Scientist: The target is the bacterial hydrogenase maturation factor HypA: MQELIRQEEIINDIATQISRHKIHSAVKVKFKVGRLTNITEKVLLDLFIKAVGRNNLQPDMAIEIEWMPARLKCNSCGASAETGYVCPACKSEDLKVISGEEFFLENVYY

The starting nanobody, numbered sequentially along its chain, is: QVQLQESGGGSVQAGGSLRLSCVASGSISNILYMDWYRQAPGKQRELVAGISDEGGTDYGDFVKGRFTISRDNAKNTVYLQMDSLKPEDTAVYYCAALQLLPGGIIRQYWGHGTQVTVSS

Backbone model:
Amino acid sequence: MQELIRQEEIINDIATQISRHKIHSAVKVKFKVGRLTNITEKVLLDLFIKAVGRNNLQPDMAIEIEWMPARLKCNSCGASAETGYVCPACKSEDLKVISGEEFFLENVYY
Amino acid sequence: QVQLQESGGGSVQAGGSLRLSCVASGSISNILYMDWYRQAPGKQRELVAGISDEGGTDYGDFVKGRFTISRDNAKNTVYLQMDSLKPEDTAVYYCAALQLLPGGIIRQYWGHGTQVTVSS
């Protein structure tokens, strides 16, 4: 249930981002996708194809993904973390996400 | 390269049935979708039915339950069972495949088409 709702939200997000472009004329698109989104390459490709419609794609269109690392910082002590909800240094639960939640269309190439 | 070969087209009276086949050969790994499209004279090509590598199916609105897409993975073959055929279904039917290649490239292949003629 939650996975289907999340995928529908991702499809809508992709559709919104591509609406500002002539995507049917594109030869390549580039996404920035954060590791904390838990979106895989296969899922992104599948949802992108669904959002565009496979009849609307240029032959040999390329979909490039730049994976953004997960980075968190402790608000209490400033230590860095990549996962978890507890600071590895001071055990504070007050962590700020610095990167890893990105999901956007960076470039379209014609 | 993926090669697609259609078969099963022909002439049939209205209300009849046909079964189209499309065999994929060559470098057939990572085919994400296999589809049937059709094009009648003077009309745009339109999706009839598609099936994903996960088994999900979709159909054009005009199908209204009359056609069924299926696959036989052992034979790398996709079928279109067409029942309750109407003269409006007269068209060239094309098999298409969408393949994911290394580097995130999506490549589409087309068959040569098979004629379906439905007479009243």

Colleague: Every structure and verdict on binding here is a prediction of interface quality, with no experiment behind it.

Scientist: The first mutant is L98I, in CDR3, where the binder's leucine rests against the target's Ile49 and Arg54. What happens?

Colleague: Predicted affinity is essentially unchanged, so the starting design remains the incumbent. Isoleucine keeps Arg54 but lets go of Ile49. Rearranging a greasy side chain of the same size seems to offer nothing extra.

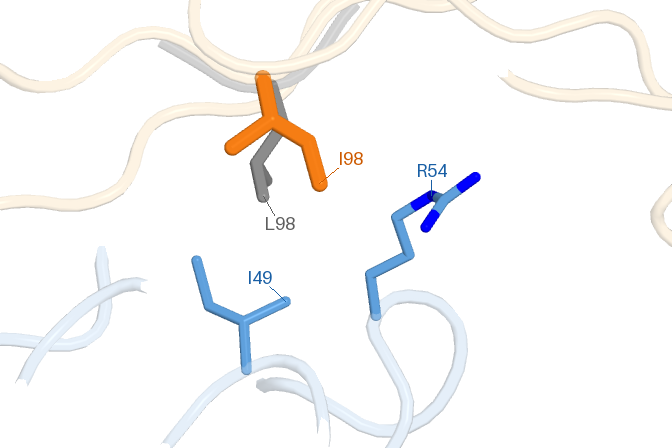
L98I beside the target's Ile49 and Arg54, with the old side chain gray, the new one orange and target residues blue. Only one of the repeated predictions is pictured each time, with dashes for its possible hydrogen bonds; a bond that most other predictions lack is treated as absent in the text.

Scientist: What about Y33N in CDR1? The tyrosine hydrogen-bonds to the target's Asp46 and lies against its Arg54.

Colleague: Predicted affinity falls sharply, and no reliable bound arrangement emerges. Asparagine can form hydrogen bonds, but it probably lacks the reach and broad surface of the ring.

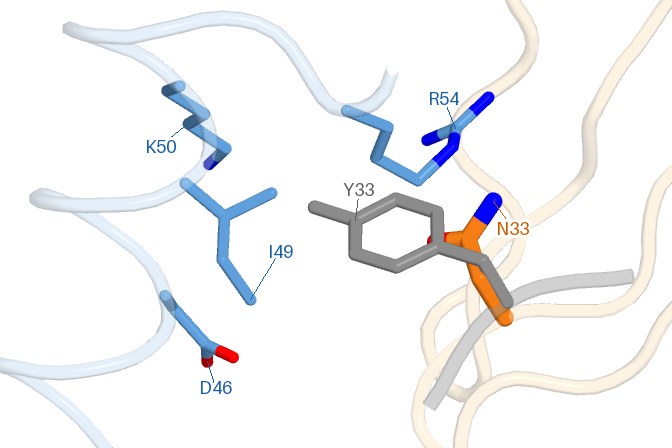
Y33N with the target's Asp46, Ile49, Lys50 and Arg54.

Scientist: Back at the leucine touching the target's Ile49 and Arg54, how does L98F fare?

Colleague: The modelled interaction gets stronger, and this mutant becomes the incumbent. The binder shifts, and Phe98 meets the target's Leu45, Ile49 and Leu57. The larger ring plausibly covers this hydrophobic patch more fully than leucine or isoleucine can. Binder Tyr37 and Leu47 now lie against target Arg54, while binder Leu100 leaves target Leu45.

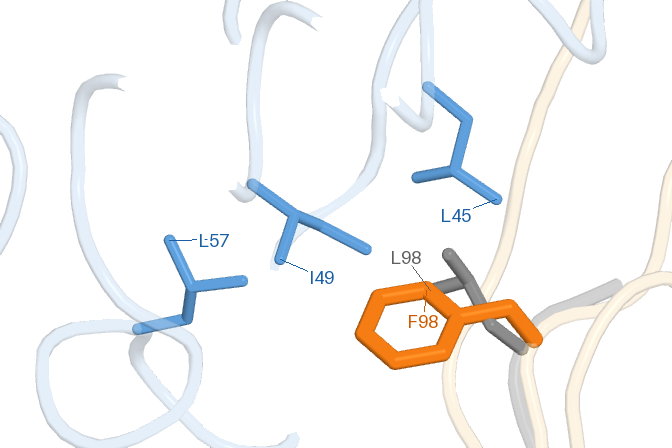
L98F with the target's Leu45, Ile49 and Leu57, the old binder laid onto the new pose.

Scientist: Next is Y33F. In the incumbent, the tyrosine contacts the target's Leu45 and Asp46, hydrogen-bonding to the latter.

Colleague: Predicted affinity is lower. Phenylalanine sits against the target's Asp46, Ile49 and Arg54 in a shifted pose, but has no hydroxyl to offer the aspartate. That bond likely helps in this arrangement, though the loss is milder than with asparagine, suggesting that the ring itself matters.

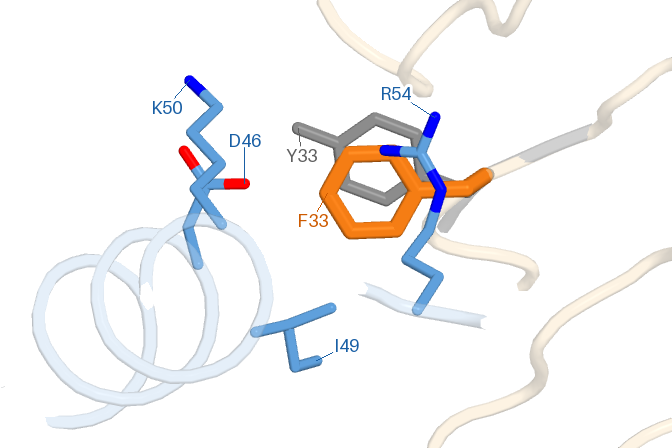
Y33F with the target's Asp46, Ile49, Lys50 and Arg54, the old binder laid onto the new pose.

Scientist: And G104V in CDR3? The glycine makes a backbone hydrogen bond with Ile65 in a target strand.

Colleague: Predicted affinity holds about level, so glycine stays. Valine touches the target's Leu45 and Ile63, and the backbone bond moves to Ile63. The shift also brings binder Glu54 near target Asp46, and repulsion between those acids may help cancel the added packing.

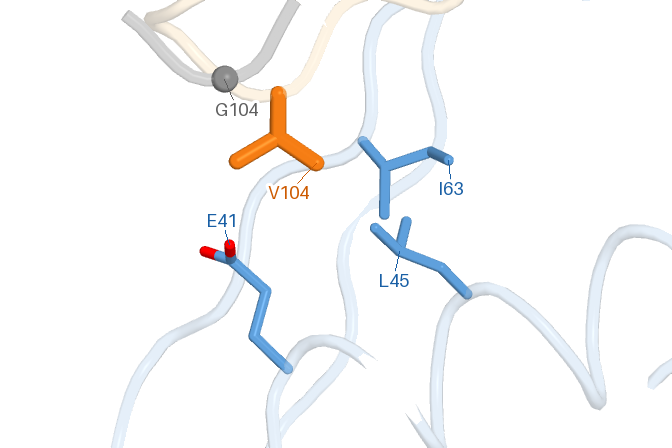
G104V with the target's Glu41, Leu45 and Ile63, the old binder laid onto the new pose.

Scientist: Its neighbor, binder Ile105, only grazes the target's Ala62, Ile63 and Glu64. What does I105M do?

Colleague: It is predicted to diminish binding severely, leaving no dependable pose. Such light contacts don't explain that. Isoleucine branches at its beta carbon and favors an extended backbone, so it may hold this stretch in shape better than flexible methionine.

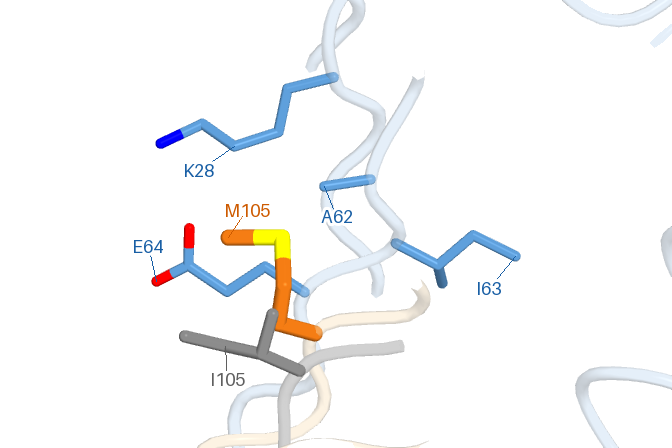
I105M laid onto the earlier pose, with the target's Lys28, Ala62, Ile63 and Glu64.

Scientist: Then I105P, replacing the same isoleucine at the edge of target residues Ala62 to Glu64?

Colleague: The modelled interaction gets far weaker, again without a trustworthy placement. Proline restricts the backbone and lacks an amide hydrogen, which could disturb the neighboring residues that pair with the target strand.

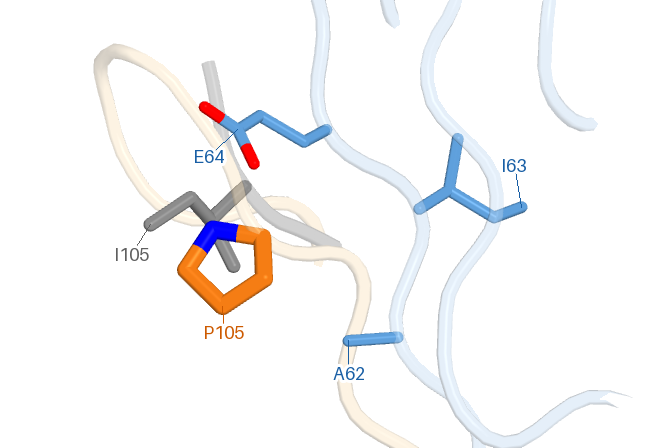
I105P laid onto the earlier pose, with the target's Ala62, Ile63 and Glu64.

Scientist: In CDR2 there is D53S. The aspartate makes only glancing contact with the target's Lys42 in the incumbent.

Colleague: There is no real change in predicted affinity, and aspartate stays. Serine brushes the same lysine, so the negative charge apparently contributes little in this pose.

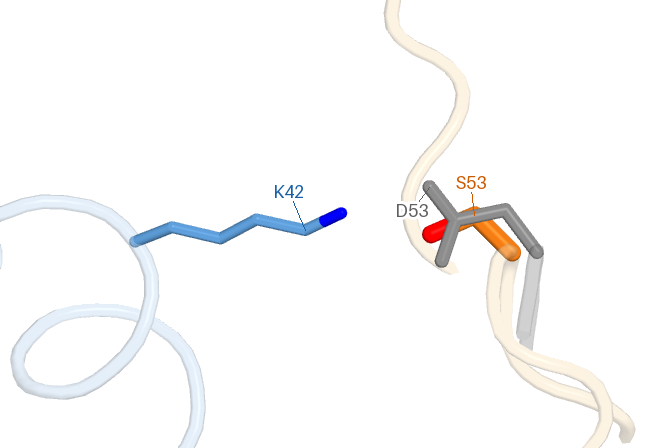
D53S with the target's Lys42, the old binder laid onto the new pose.

Scientist: How about R107G in CDR3, where the arginine currently just skims the target's Ala62?

Colleague: Predicted affinity falls. The binder moves, and glycine has only faint contact with the target's Asp60. Arginine forms a salt bridge with that aspartate in the starting design, so its charge may still help. Glycine could also loosen the loop.

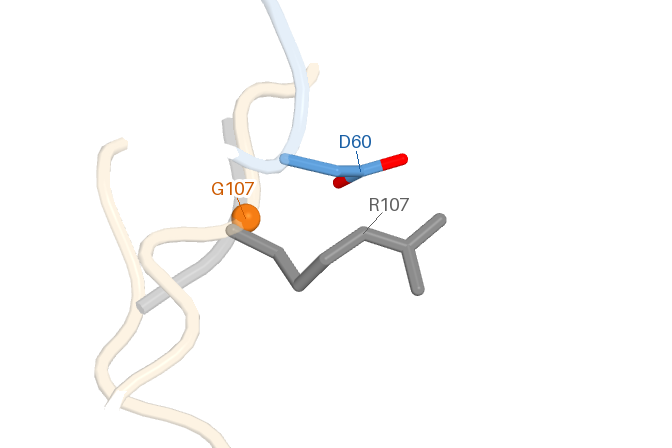
R107G with the target's Asp60, the old binder laid onto the new pose.

Scientist: What comes of I105W, at the isoleucine lightly touching the target's Ala62, Ile63 and Glu64?

Colleague: Predicted affinity is much lower, and the binder finds no convincing position. Flexible, rigid and bulky replacements all fare badly here. None shares isoleucine's beta branch, which fits a role in shaping the backbone without proving it.

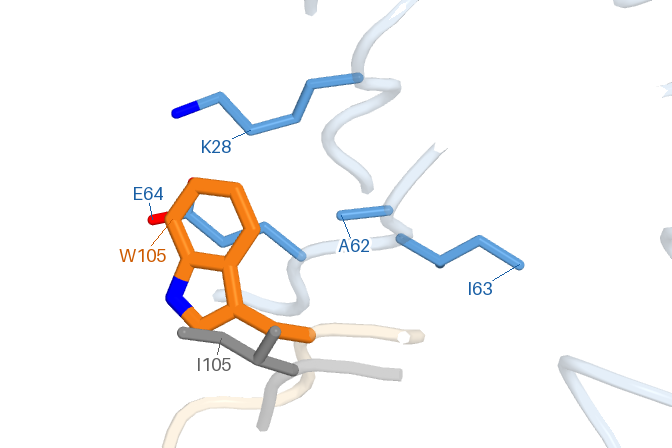
I105W laid onto the earlier pose, with the target's Lys28, Ala62, Ile63 and Glu64.

Scientist: One residue along comes I106Y. This isoleucine nestles against the target's Leu45 and Ile63, with a backbone hydrogen bond to Ile63.

Colleague: That swap is predicted to diminish binding. Tyrosine lies against the target's Ile49 and Leu57, its backbone bonding to Asp60 and Met61 instead, and binder Tyr33 loses its bond to target Asp46. The bulky, polar-tipped ring probably fits only by displacing the binder.

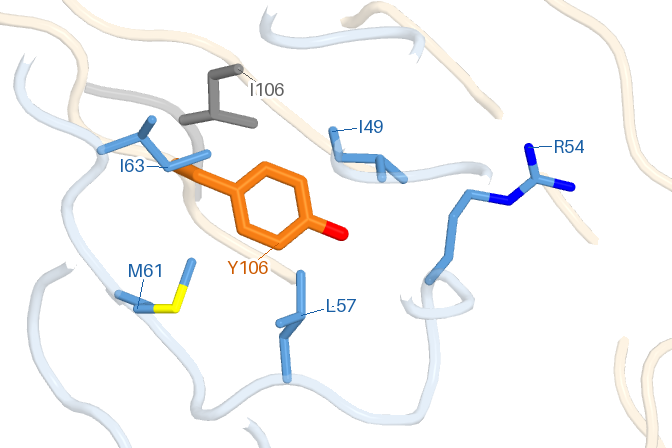
I106Y with the target's Ile49, Arg54, Leu57, Met61 and Ile63, the old binder laid onto the new pose.

Scientist: And S52T in CDR2, where the serine has marginal contact with the target's Lys42?

Colleague: The modelled interaction gets weaker. Threonine makes no consistent contact, while binder Phe98 loses target Leu57 and binder Gln108 loses a hydrogen bond to the backbone of target Met61. How an added methyl group causes those distant changes is unclear.

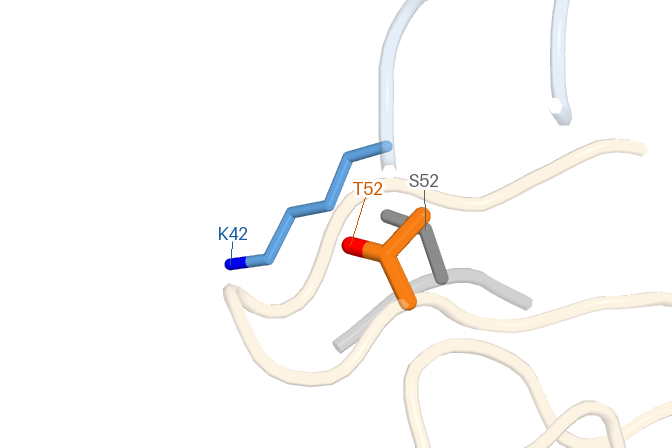
S52T with the target's Lys42.

Scientist: Now Y33G, at the tyrosine that touches the target's Leu45 and hydrogen-bonds to its Asp46.

Colleague: Predicted affinity falls steeply, with no credible docking. Glycine gives up both ring and hydroxyl. Together with asparagine and phenylalanine, it suggests that aromatic bulk is the main requirement here.

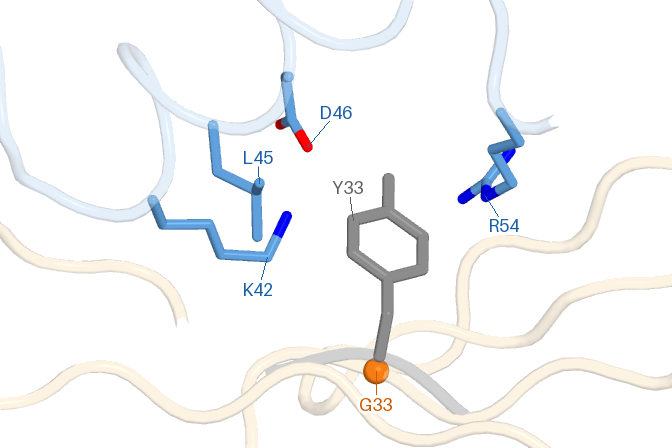
Y33G laid onto the earlier pose, with the target's Lys42, Leu45, Asp46 and Arg54.

Scientist: What does L100E do in CDR3? The leucine leans on the target's Glu41.

Colleague: It is predicted to diminish binding greatly, and the complex has no well-defined arrangement. The swap likely puts one negative charge beside another, while removing a greasy side chain near the target's hydrophobic patch.

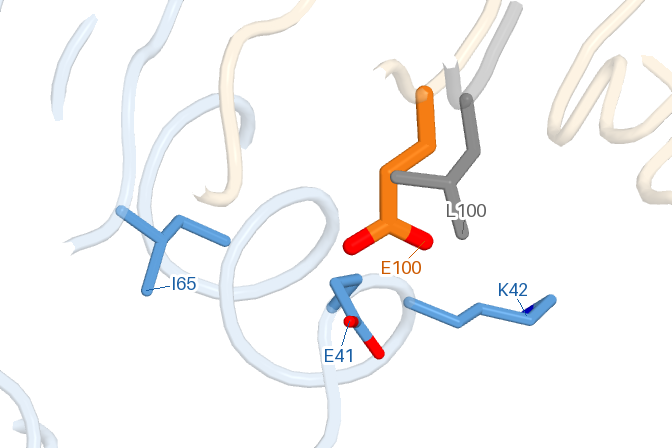
L100E laid onto the earlier pose, with the target's Glu41, Lys42 and Ile65.

Scientist: Then D35S in CDR1, where the aspartate lies against the target's Arg54 and forms a salt bridge with it?

Colleague: Predicted affinity rises, making this the incumbent, with Phe98 carried along. Serine has no lasting target contact, and binder Tyr33 trades target Asp46 for Ile49. Binder Ile105 gains target Glu64, and binder Gln108 forms a backbone-to-backbone bond with target Met61. Perhaps the salt bridge doesn't repay the cost of burying a charge, or it keeps CDR3 from settling against the strand.

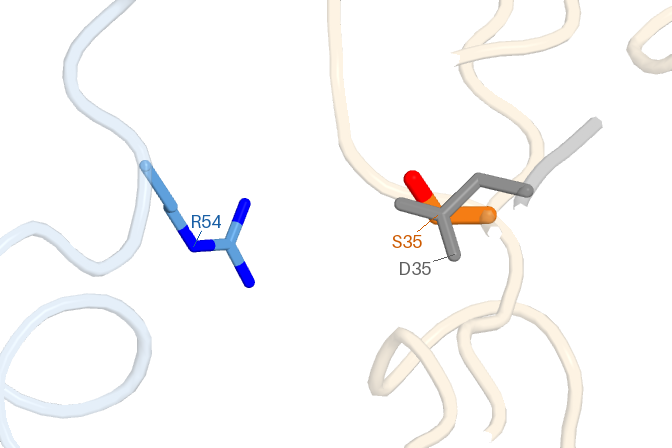
D35S with the target's Arg54.

Scientist: On that background, what about G104L? The glycine still has its backbone bond to the target's Ile65.

Colleague: The swap is predicted to boost binding, so it joins Phe98 and Ser35 in the incumbent. The pose shifts, and leucine reaches the target's Glu41, Leu45, Ile63 and Ile65, with a backbone bond to Ile63. It seems to bridge helix and strand more fully than the shorter valine, although that mutant still has binder Asp35, so the comparison is imperfect. Binder Glu54 gives up a salt bridge with target Lys42.

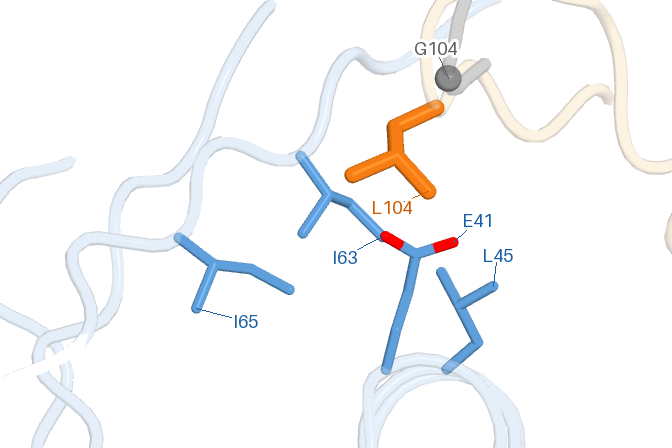
G104L with the target's Glu41, Leu45, Ile63 and Ile65, the old binder laid onto the new pose.

Scientist: And I106L? The isoleucine now sits among the target's Phe48, Ile49, Met61 and Ile63, with a backbone bond to Met61.

Colleague: Predicted affinity is much the same, and isoleucine stays. Leucine preserves the backbone bond and most of the packing, exchanging side-chain contact with target Met61 for Leu45. This site appears to accept either aliphatic shape more readily than tyrosine.

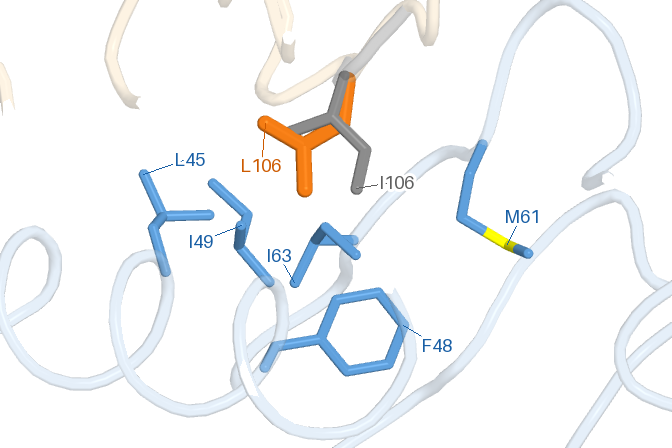
I106L with the target's Leu45, Phe48, Ile49, Met61 and Ile63.

Scientist: Which design comes out best overall?

Colleague: The one combining D35S, L98F and G104L. Its predicted affinity is far higher than the starting design's, though confidence in the interface is only moderate. Its sequence is: QVQLQESGGGSVQAGGSLRLSCVASGSISNILYMSWYRQAPGKQRELVAGISDEGGTDYGDFVKGRFTISRDNAKNTVYLQMDSLKPEDTAVYYCAAFQLLPGLIIRQYWGHGTQVTVSS

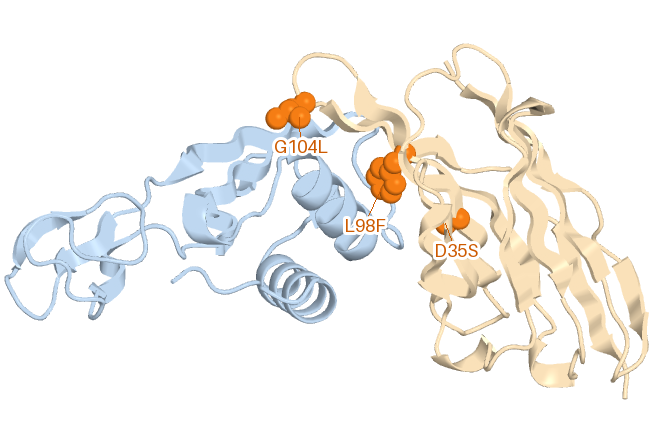
The final complex, with the target pale blue, the binder pale orange and the side chains that differ from the start as orange spheres.

Scientist: So what does this target want from a binder?

Colleague: The predictions favor hydrophobic coverage of the target's Leu45, Phe48, Ile49, Leu57, Met61, Ile63 and Ile65, with CDR3 hydrogen-bonded along the strand backbone. On the binder, that means phenylalanine at 98, leucine at 100 and 104, and isoleucine or leucine at 106. They also favor tyrosine at 33, isoleucine at 105, serine at 35 and 52, and arginine at 107, which pairs with target Asp60 in the final model.

They disfavor losing the ring at binder position 33, placing an acid at 100 near target Glu41, crowding 106 with tyrosine, or replacing Ile105 or Ser52 just because their contacts look slight. A salt bridge is not automatically worth keeping either, since the modelled interaction is stronger without the one from binder position 35 to target Arg54.